Stepwise replacements in a nanobody against an archaeal RelE/StbE toxin

The target is an archaeal RelE/StbE family mRNA interferase toxin from a type II toxin-antitoxin system.

Target sequence: MTWTVKRTDTFLESLRSIRKNKEALTELDKKLKRLREDPLHLGGWLSGELHGKKSTRISSKYRLIFTPDETEKVVYLNWIDHRKTAYD

Starting nanobody, numbered sequentially: QLQLVESGGGLVQAGGSLRLSCTASGRAVFYGWFRQGPGKEREFVALISGDGGSTYYADSVKGRFTISRDNAKNTLYLQMNSLKSEDTAVYYCAASRRFSSDPEEYDYWGKGTRVTVSS

Predicted structure:
Amino acid sequence: MTWTVKRTDTFLESLRSIRKNKEALTELDKKLKRLREDPLHLGGWLSGELHGKKSTRISSKYRLIFTPDETEKVVYLNWIDHRKTAYD
Amino acid sequence: QLQLVESGGGLVQAGGSLRLSCTASGRAVFYGWFRQGPGKEREFVALISGDGGSTYYADSVKGRFTISRDNAKNTLYLQMNSLKSEDTAVYYCAASRRFSSDPEEYDYWGKGTRVTVSS
């Protein structure tokens, strides 16, 4: 079963923050492959203001925020986020 | 370096409306509005993702204020309706790589535009 991965403009802009980070780009590529196959079991659901979105780690400093749409079998890549260790 | 220039502030009666604008010299992942009232610390008002797909509002303005963007003009807007005297503040446009209401997470700031709401 294959899901369609769609990119948002916000995601593309956020990708610039890791354009020189080979480890994060490699991990992102791995996660994109897994998103095509089973996004519902990748990472975890977010709460609060980000309810309905999921995240998965792509390095110690970065995570990918994404939204699976089960009805359309589409995964929206929302943005790459800096992980905070203590707040927000 | 990203430059942000606010405009549209002024004097308005309580219950009235005002629209603020912020022109950016480049693109950011998130844009936000903050405000600083007399004798108060800077507080979060609203944020929007660069493509307009995600928004978040402070509870004190939810339902009254609307954040939006015109991507072609690279301009951020804040529509303020049902204004109250407590909305009197200098309003700042800001940009961040993070989804956050914390002003310390915003890397770029405008110089602000003053909004005064009279009774």
């Amino acid at each position: 079963m294959t899901w369609t991965v769609k990119r948002t403009d916000t995601f593309l802009e956020s990708l610039r923050s890791i354009r020189k980070n080979k480890e994060a780009l490699t991990e992102l590529d791995k996660k994109l492959k897994r998103l095509r196959e089973d996004p519902l079991h990748l990472g975890g659901w977010l709460s609060g203001e980000l309810h309905g979105k999921k995240s998965t780690r792509i390095s110690s400093k970065y995570r990918l925020i994404f939204t699976p749409d089960e009805t359309e079998k589409v995964v929206y890549l929302n943005w790459i986020d800096h992980r905070k260790t203590a707040y927000d | 370096q990203l430059q942000l220039v606010e405009s549209g502030g002024g004097l308005v009666q309580a219950g009235g409306s005002l629209r603020l604008s912020c022109t950016a010299s480049g693109r950011a992942v998130f844009y936000g509005w903050f405000r600083q009232g007399p004798g108060k610390e800077r507080e979060f008002v609203a944020l929007i993702s660069g493509d307009g797909g995600s928004t978040y509002y402070a509870d004190s303005v939810k339902g009254r204020f609307t954040i939006s963007r015109d991507n072609a003009k690279n301009t951020l807007y804040l529509q303020m309706n049902s204004l109250k005297s407590e909305d009197t503040a200098v309003y700042y446009c800001a940009a961040s790589r993070r989804f956050s209401s914390d002003p310390e997470e915003y890397d770029y700031w405008g110089k602000g535009t003053r909004v005064t709401v009279s009774s």

All structures, and all verdicts on whether binding rises, falls or holds, are computed rather than measured.

Step 1 changes the nanobody's proline 103 to alanine and glutamate 105 to lysine. Pro103 has no stable target contact, while Glu105 forms a salt bridge with target Lys84. Predicted binding is essentially unchanged, and the starting design remains the running best. Neither new residue holds a contact, and binder Arg98 stops resting against Lys84, so these interactions appear dispensable here.

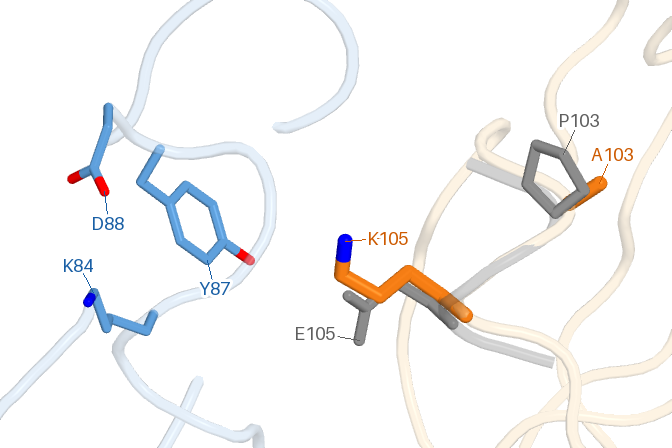
Glutamate 105 to lysine and proline 103 to alanine, with old side chains gray, new ones orange, and target Lys84, Tyr87 and Asp88 blue. Dashes in these pictures mark polar contacts in a single prediction; the discussion ignores those that don't recur across predictions.

Step 2 changes phenylalanine 30 to arginine, serine 49 to glycine and serine 100 to lysine. Phe30 lies against target Trp79 and Ser49 against target Thr10, while Ser100 has no lasting partner. The predicted effect is negative, so the replacements are dropped. The variant cannot be placed reliably on the target. Losing an aromatic partner for tryptophan is one plausible cause.

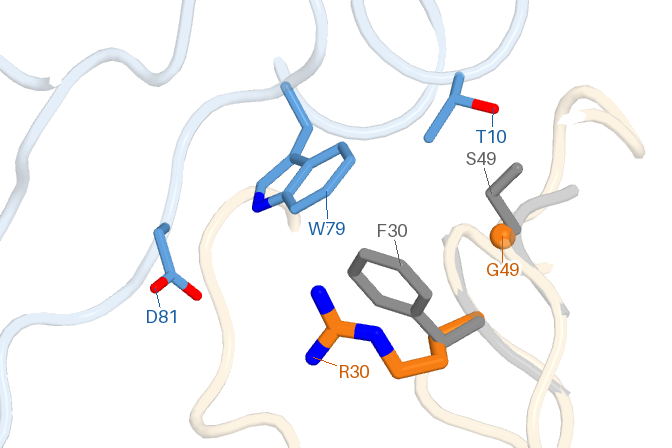
Phenylalanine 30 to arginine and serine 49 to glycine, overlaid on the earlier pose near target Thr10 and Trp79.

Step 3 changes valine 29 to phenylalanine and arginine 98 to glycine. Val29 touches Glu13 and Ser14 on a target helix. Arg98 contacts target His82 and Lys84 and hydrogen-bonds to the His82 backbone. The variant is a poorer predicted binder and is discarded. Its position is uncertain, but the ring may crowd the helix, and glycine has no side chain to reach His82.

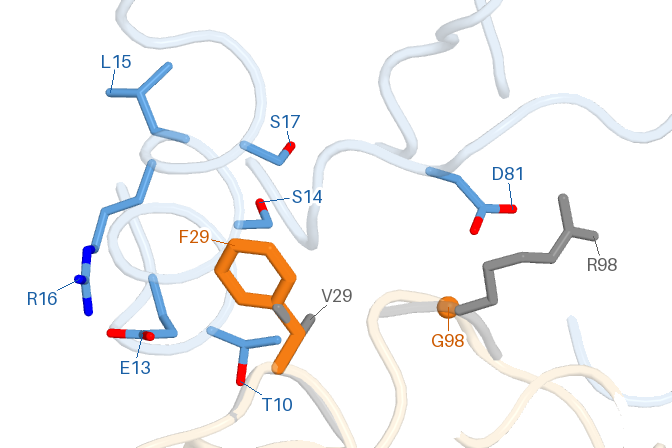
Valine 29 to phenylalanine and arginine 98 to glycine, overlaid on the earlier pose near target Glu13, Ser14 and Asp81.

Step 4 pairs alanine 28 to glycine with arginine 98 to glutamine. Ala28 only grazes target Glu13, whereas Arg98 engages target His82 and Lys84. The pair is predicted to impair binding and is left out. No dependable complex emerges. Glutamine can donate hydrogen bonds, but may be too short to stand in for arginine.

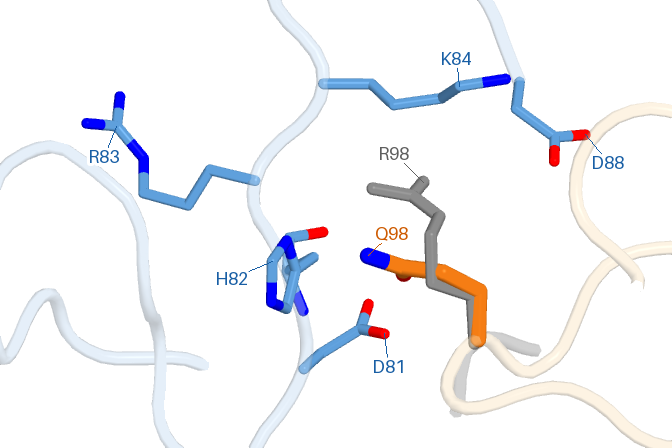
Arginine 98 to glutamine, overlaid on the earlier pose near target His82 and Lys84.

Step 5 changes arginine 27 to histidine and serine 101 to threonine. Arg27 forms a salt bridge with target Glu13, and Ser101 makes no consistent contact. This is predicted to diminish binding, so the running best stands. The new contacts are unresolved, though histidine, shorter and mostly neutral, would probably lose the salt bridge.

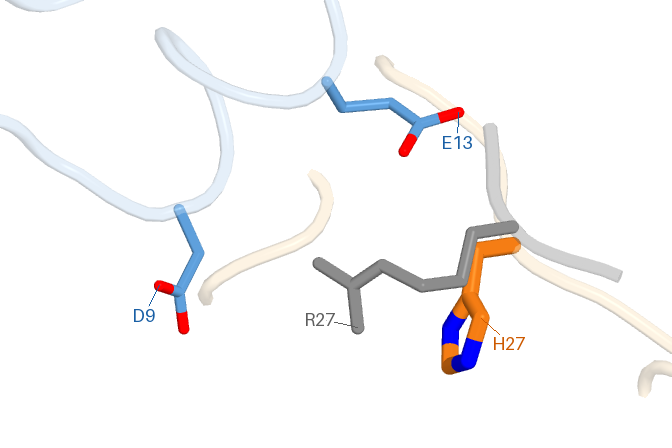
Arginine 27 to histidine, with target Asp9 and Glu13.

Step 6 changes serine 49 to asparagine, beside target Thr10, and arginine 98 to asparagine, beside target His82 and Lys84. The predicted effect is negative, and neither is kept. With no trustworthy placement, the cause could be extra bulk at 49, lost reach and charge at 98, or both.

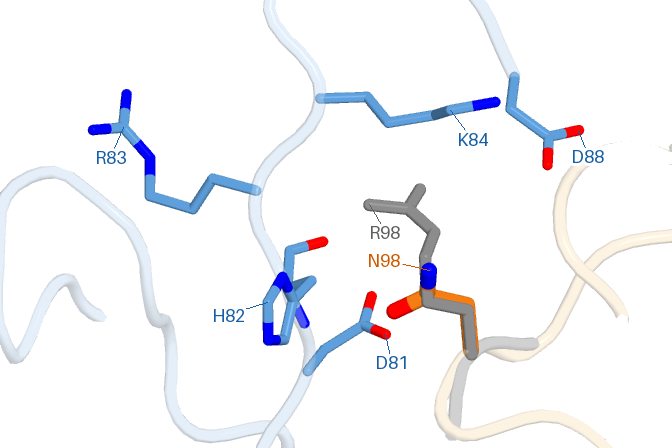
Arginine 98 to asparagine, overlaid on the earlier pose near target His82 and Lys84.

Step 7 changes aspartate 51 to histidine and arginine 97 to methionine. Asp51 sits against target Asp9 and Thr10, hydrogen-bonding to the latter through both backbone and side chain. Arg97 merely brushes target Ser17, Asp81 and His82. The result is a poorer predicted binder, which is set aside. Its orientation is unclear, but a histidine ring seems unlikely to reproduce the compact carboxylate's hydrogen bonds.

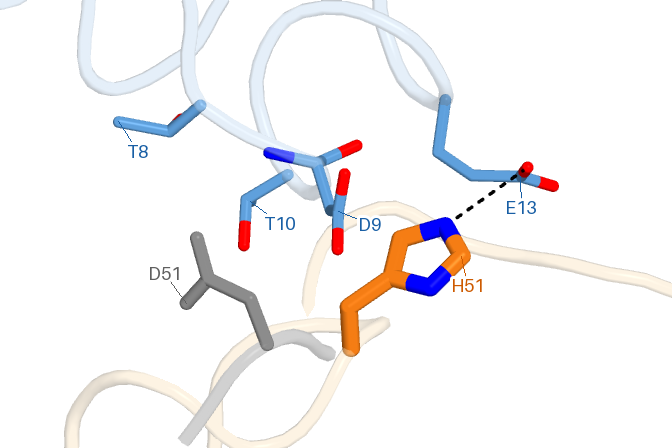
Aspartate 51 to histidine, with target Thr8, Asp9 and Thr10.

Step 8 changes alanine 28 to histidine, at the fringe of target Glu13, and phenylalanine 30 to leucine, against target Trp79. Together they are predicted to impair binding and are dropped. No convincing arrangement is found. Leucine stays hydrophobic, so the flat ring may matter, although the larger His28 could equally be responsible.

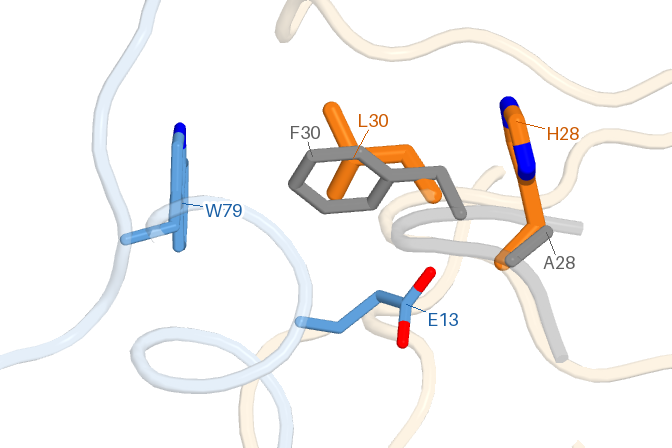
Phenylalanine 30 to leucine and alanine 28 to histidine, with target Glu13 and Trp79.

Step 9 combines valine 29 to phenylalanine with phenylalanine 99 to leucine. Val29 meets target Glu13 and Ser14, and Phe99 nestles among target Glu49, Leu50 and Trp79. The predicted effect is negative, leaving the running best unchanged. The geometry is uncertain, but leucine may underfill that largely hydrophobic patch, or Phe29 may be too bulky for the helix.

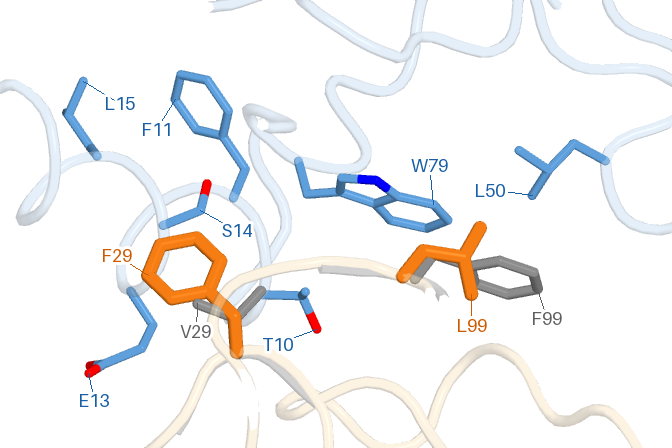
Phenylalanine 99 to leucine and valine 29 to phenylalanine, overlaid on the earlier pose near target Glu13, Leu50 and Trp79.

Step 10 changes serine 49 to arginine, aspartate 51 to threonine and serine 100 to tyrosine. Ser49 and Asp51 both engage target Thr10, while Ser100 has no regular partner. The set is predicted to diminish binding and is discarded. Its contacts cannot be assigned, though crowding and lost hydrogen bonds around Thr10 are reasonable suspects.

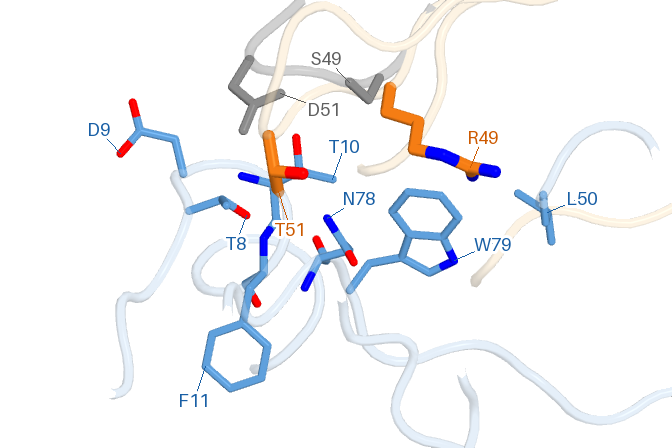
Aspartate 51 to threonine and serine 49 to arginine, overlaid on the earlier pose near target Asp9, Thr10 and Trp79.

Step 11 changes arginine 97 to glycine and arginine 98 to glycine. The former skims target Ser17, Asp81 and His82, and the latter hydrogen-bonds to His82. This poorer predicted binder is not kept. It has no well-defined placement, perhaps because adjacent glycines loosen the loop while removing its hold on His82.

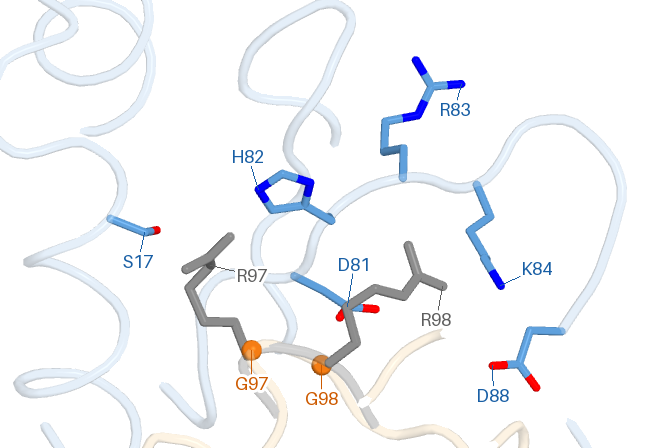
Arginines 97 and 98 to glycine, overlaid on the earlier pose near target Asp81, His82 and Lys84.

Step 12 changes valine 29 to proline, serine 54 to threonine and proline 103 to alanine. Val29 contacts target Glu13 and Ser14, Ser54 contacts target Trp79, and Pro103 has no stable partner. The combination is predicted to improve binding and becomes the running best.

The nanobody shifts, and Thr54 keeps the Trp79 contact while hydrogen-bonding to target Thr10. Pro29 and Ala103 hold no contacts. The backbones of binder Phe99 and Ser101 gain hydrogen bonds to target Asp81 and Glu49, respectively. Meanwhile, Thr10 loses its contact with binder Ser49 and its bonds to the backbones of binder Gly50 and Asp51, and binder Arg98 nears the similarly charged target Arg63. Threonine offers both a hydroxyl and a methyl, which may suit a spot between Thr10 and Trp79, but its contribution is not isolated.

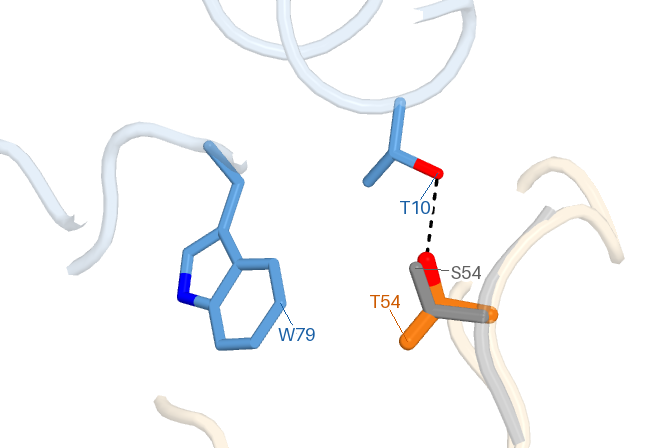
Serine 54 to threonine near target Thr10 and Trp79, with the old binder overlaid on the new pose.

Step 13 changes glycine 50 to leucine and arginine 97 to serine. In the running best, Gly50 has no persistent contact and Arg97 leans on target His82. The pair is predicted to boost binding greatly, and both are carried forward.

The nanobody shifts again. Its Leu50 lies across target Asp9, Thr10 and Glu13, with a backbone hydrogen bond to Thr10, while Ser97 has no lasting partner. Binder Pro29 now meets target Glu13 and Ser14, and binder Phe30 reaches Thr10. That threonine loses its packing with binder Asp51 and its hydrogen bond with binder Thr54, and binder Arg98 leaves target Arg63. Leucine plausibly fills space that glycine leaves empty, since even polar helix residues offer carbon surfaces to cover. Ser97 may also help the loop settle.

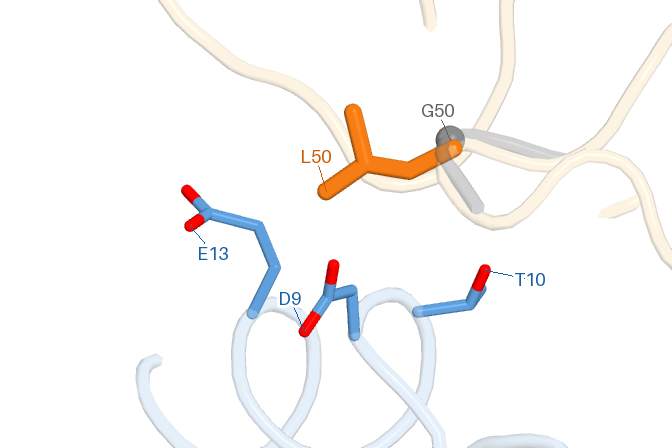
Glycine 50 to leucine near target Asp9, Thr10 and Glu13, with the old binder overlaid on the new pose.

Step 14 changes the binder's leucine 50 to tryptophan and arginine 98 to glycine. Leu50 covers target Asp9, Thr10 and Glu13, and Arg98 rests on target His82. The predicted effect is strongly negative, and the running best stands. No reliable complex results. Tryptophan may be too large, but every variant lacking Arg98 has fared worse, so the blame cannot be divided.

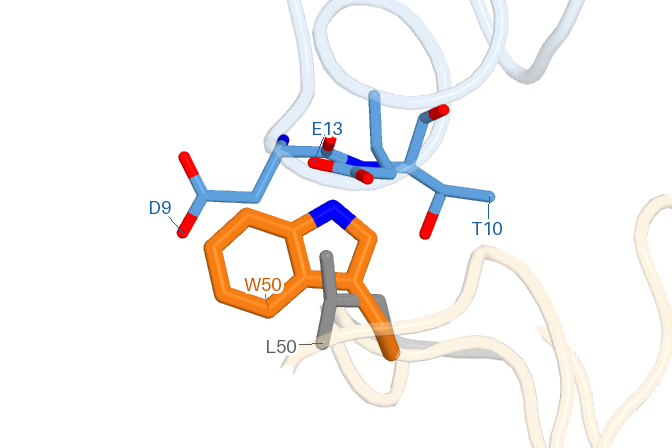
Leucine 50 to tryptophan, overlaid on the earlier pose near target Asp9, Thr10 and Glu13.

Step 15 changes alanine 28 to serine and aspartate 102 to serine. Ala28 grazes target Glu13, and Asp102, originally paired with target Lys84, by now has no stable contact. The variant is a better predicted binder and becomes the running best. Ser28 still only grazes Glu13, and Ser102 gains no partner. Binder Phe30 loses target Thr10, and binder Arg98 approaches the positive Lys84. These contacts do not explain the gain.

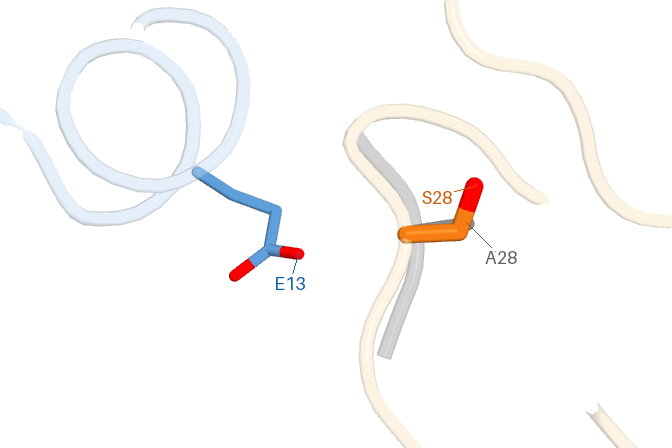
Alanine 28 to serine, with target Glu13.

Step 16 changes the binder's proline 29 to valine, leucine 50 to glycine and threonine 54 to serine, restoring three starting residues. Pro29 and Leu50 lie on the target helix, and Thr54 touches target Trp79. This is predicted to impair binding severely and is rejected. Val29 and Ser54 keep their predecessors' contacts, but Gly50 scarcely reaches target Thr10. Binder Arg27 loses a salt bridge with target Asp9, binder Asp51 leaves target Thr8, and binder Arg98 parts from target Lys84. The missing leucine is the likeliest cause, although it is not tested alone.

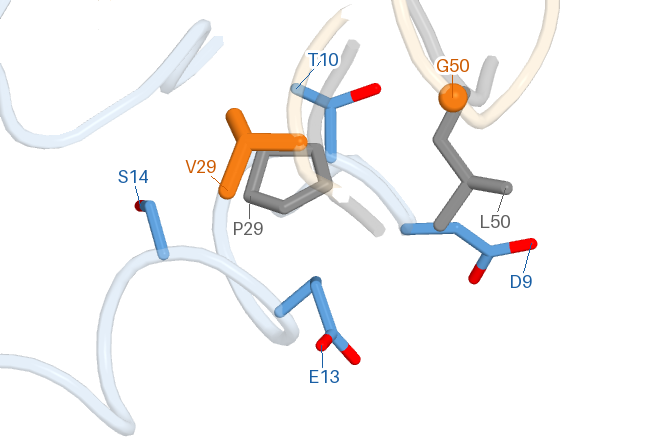
Proline 29 to valine and leucine 50 to glycine, with target Asp9, Thr10, Glu13 and Ser14.

The overall best is the design from step 15, a far better predicted binder than the start, with a confidently modelled interface. It carries Ser28, Pro29, Leu50, Thr54, Ser97, Ser102 and Ala103.

Final sequence: QLQLVESGGGLVQAGGSLRLSCTASGRSPFYGWFRQGPGKEREFVALISLDGGTTYYADSVKGRFTISRDNAKNTLYLQMNSLKSEDTAVYYCAASSRFSSSAEEYDYWGKGTRVTVSS

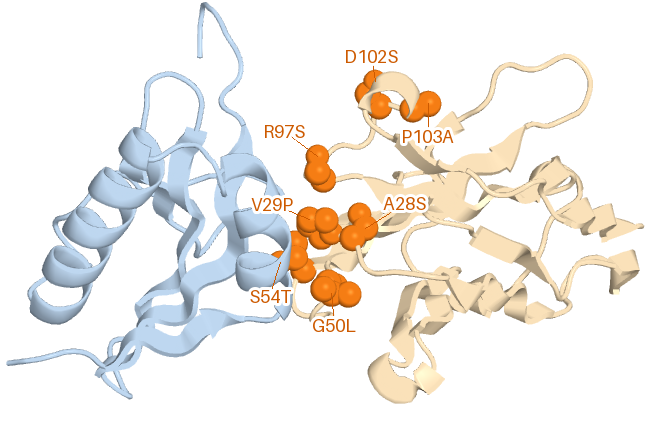
The final complex, with the target pale blue, the binder pale orange and side chains that differ from the start as orange spheres.

The predictions favor a binder that covers the target helix from Asp9 to Ser14. That means leucine at binder position 50, a compact residue at 29, arginine at 27 to pair with target Asp9 and Glu13, and aspartate at 51 to hydrogen-bond with target Thr10, which the binder's small Ser49 also touches. Around target Trp79, they favor the binder's aromatic Phe30 and Phe99 plus a small hydroxyl residue at 54. Binder Tyr56 rests on target Glu49, and the long binder Arg98 reaches target His82. Salt bridges to target Lys84 appear less important.

They disfavor glycine at binder position 50, bulky rings at 29, 50 or 51, shorter residues at 27 or 98, and loss of the ring at 30 or 99. All of these preferences are inferred from replacements made in combination.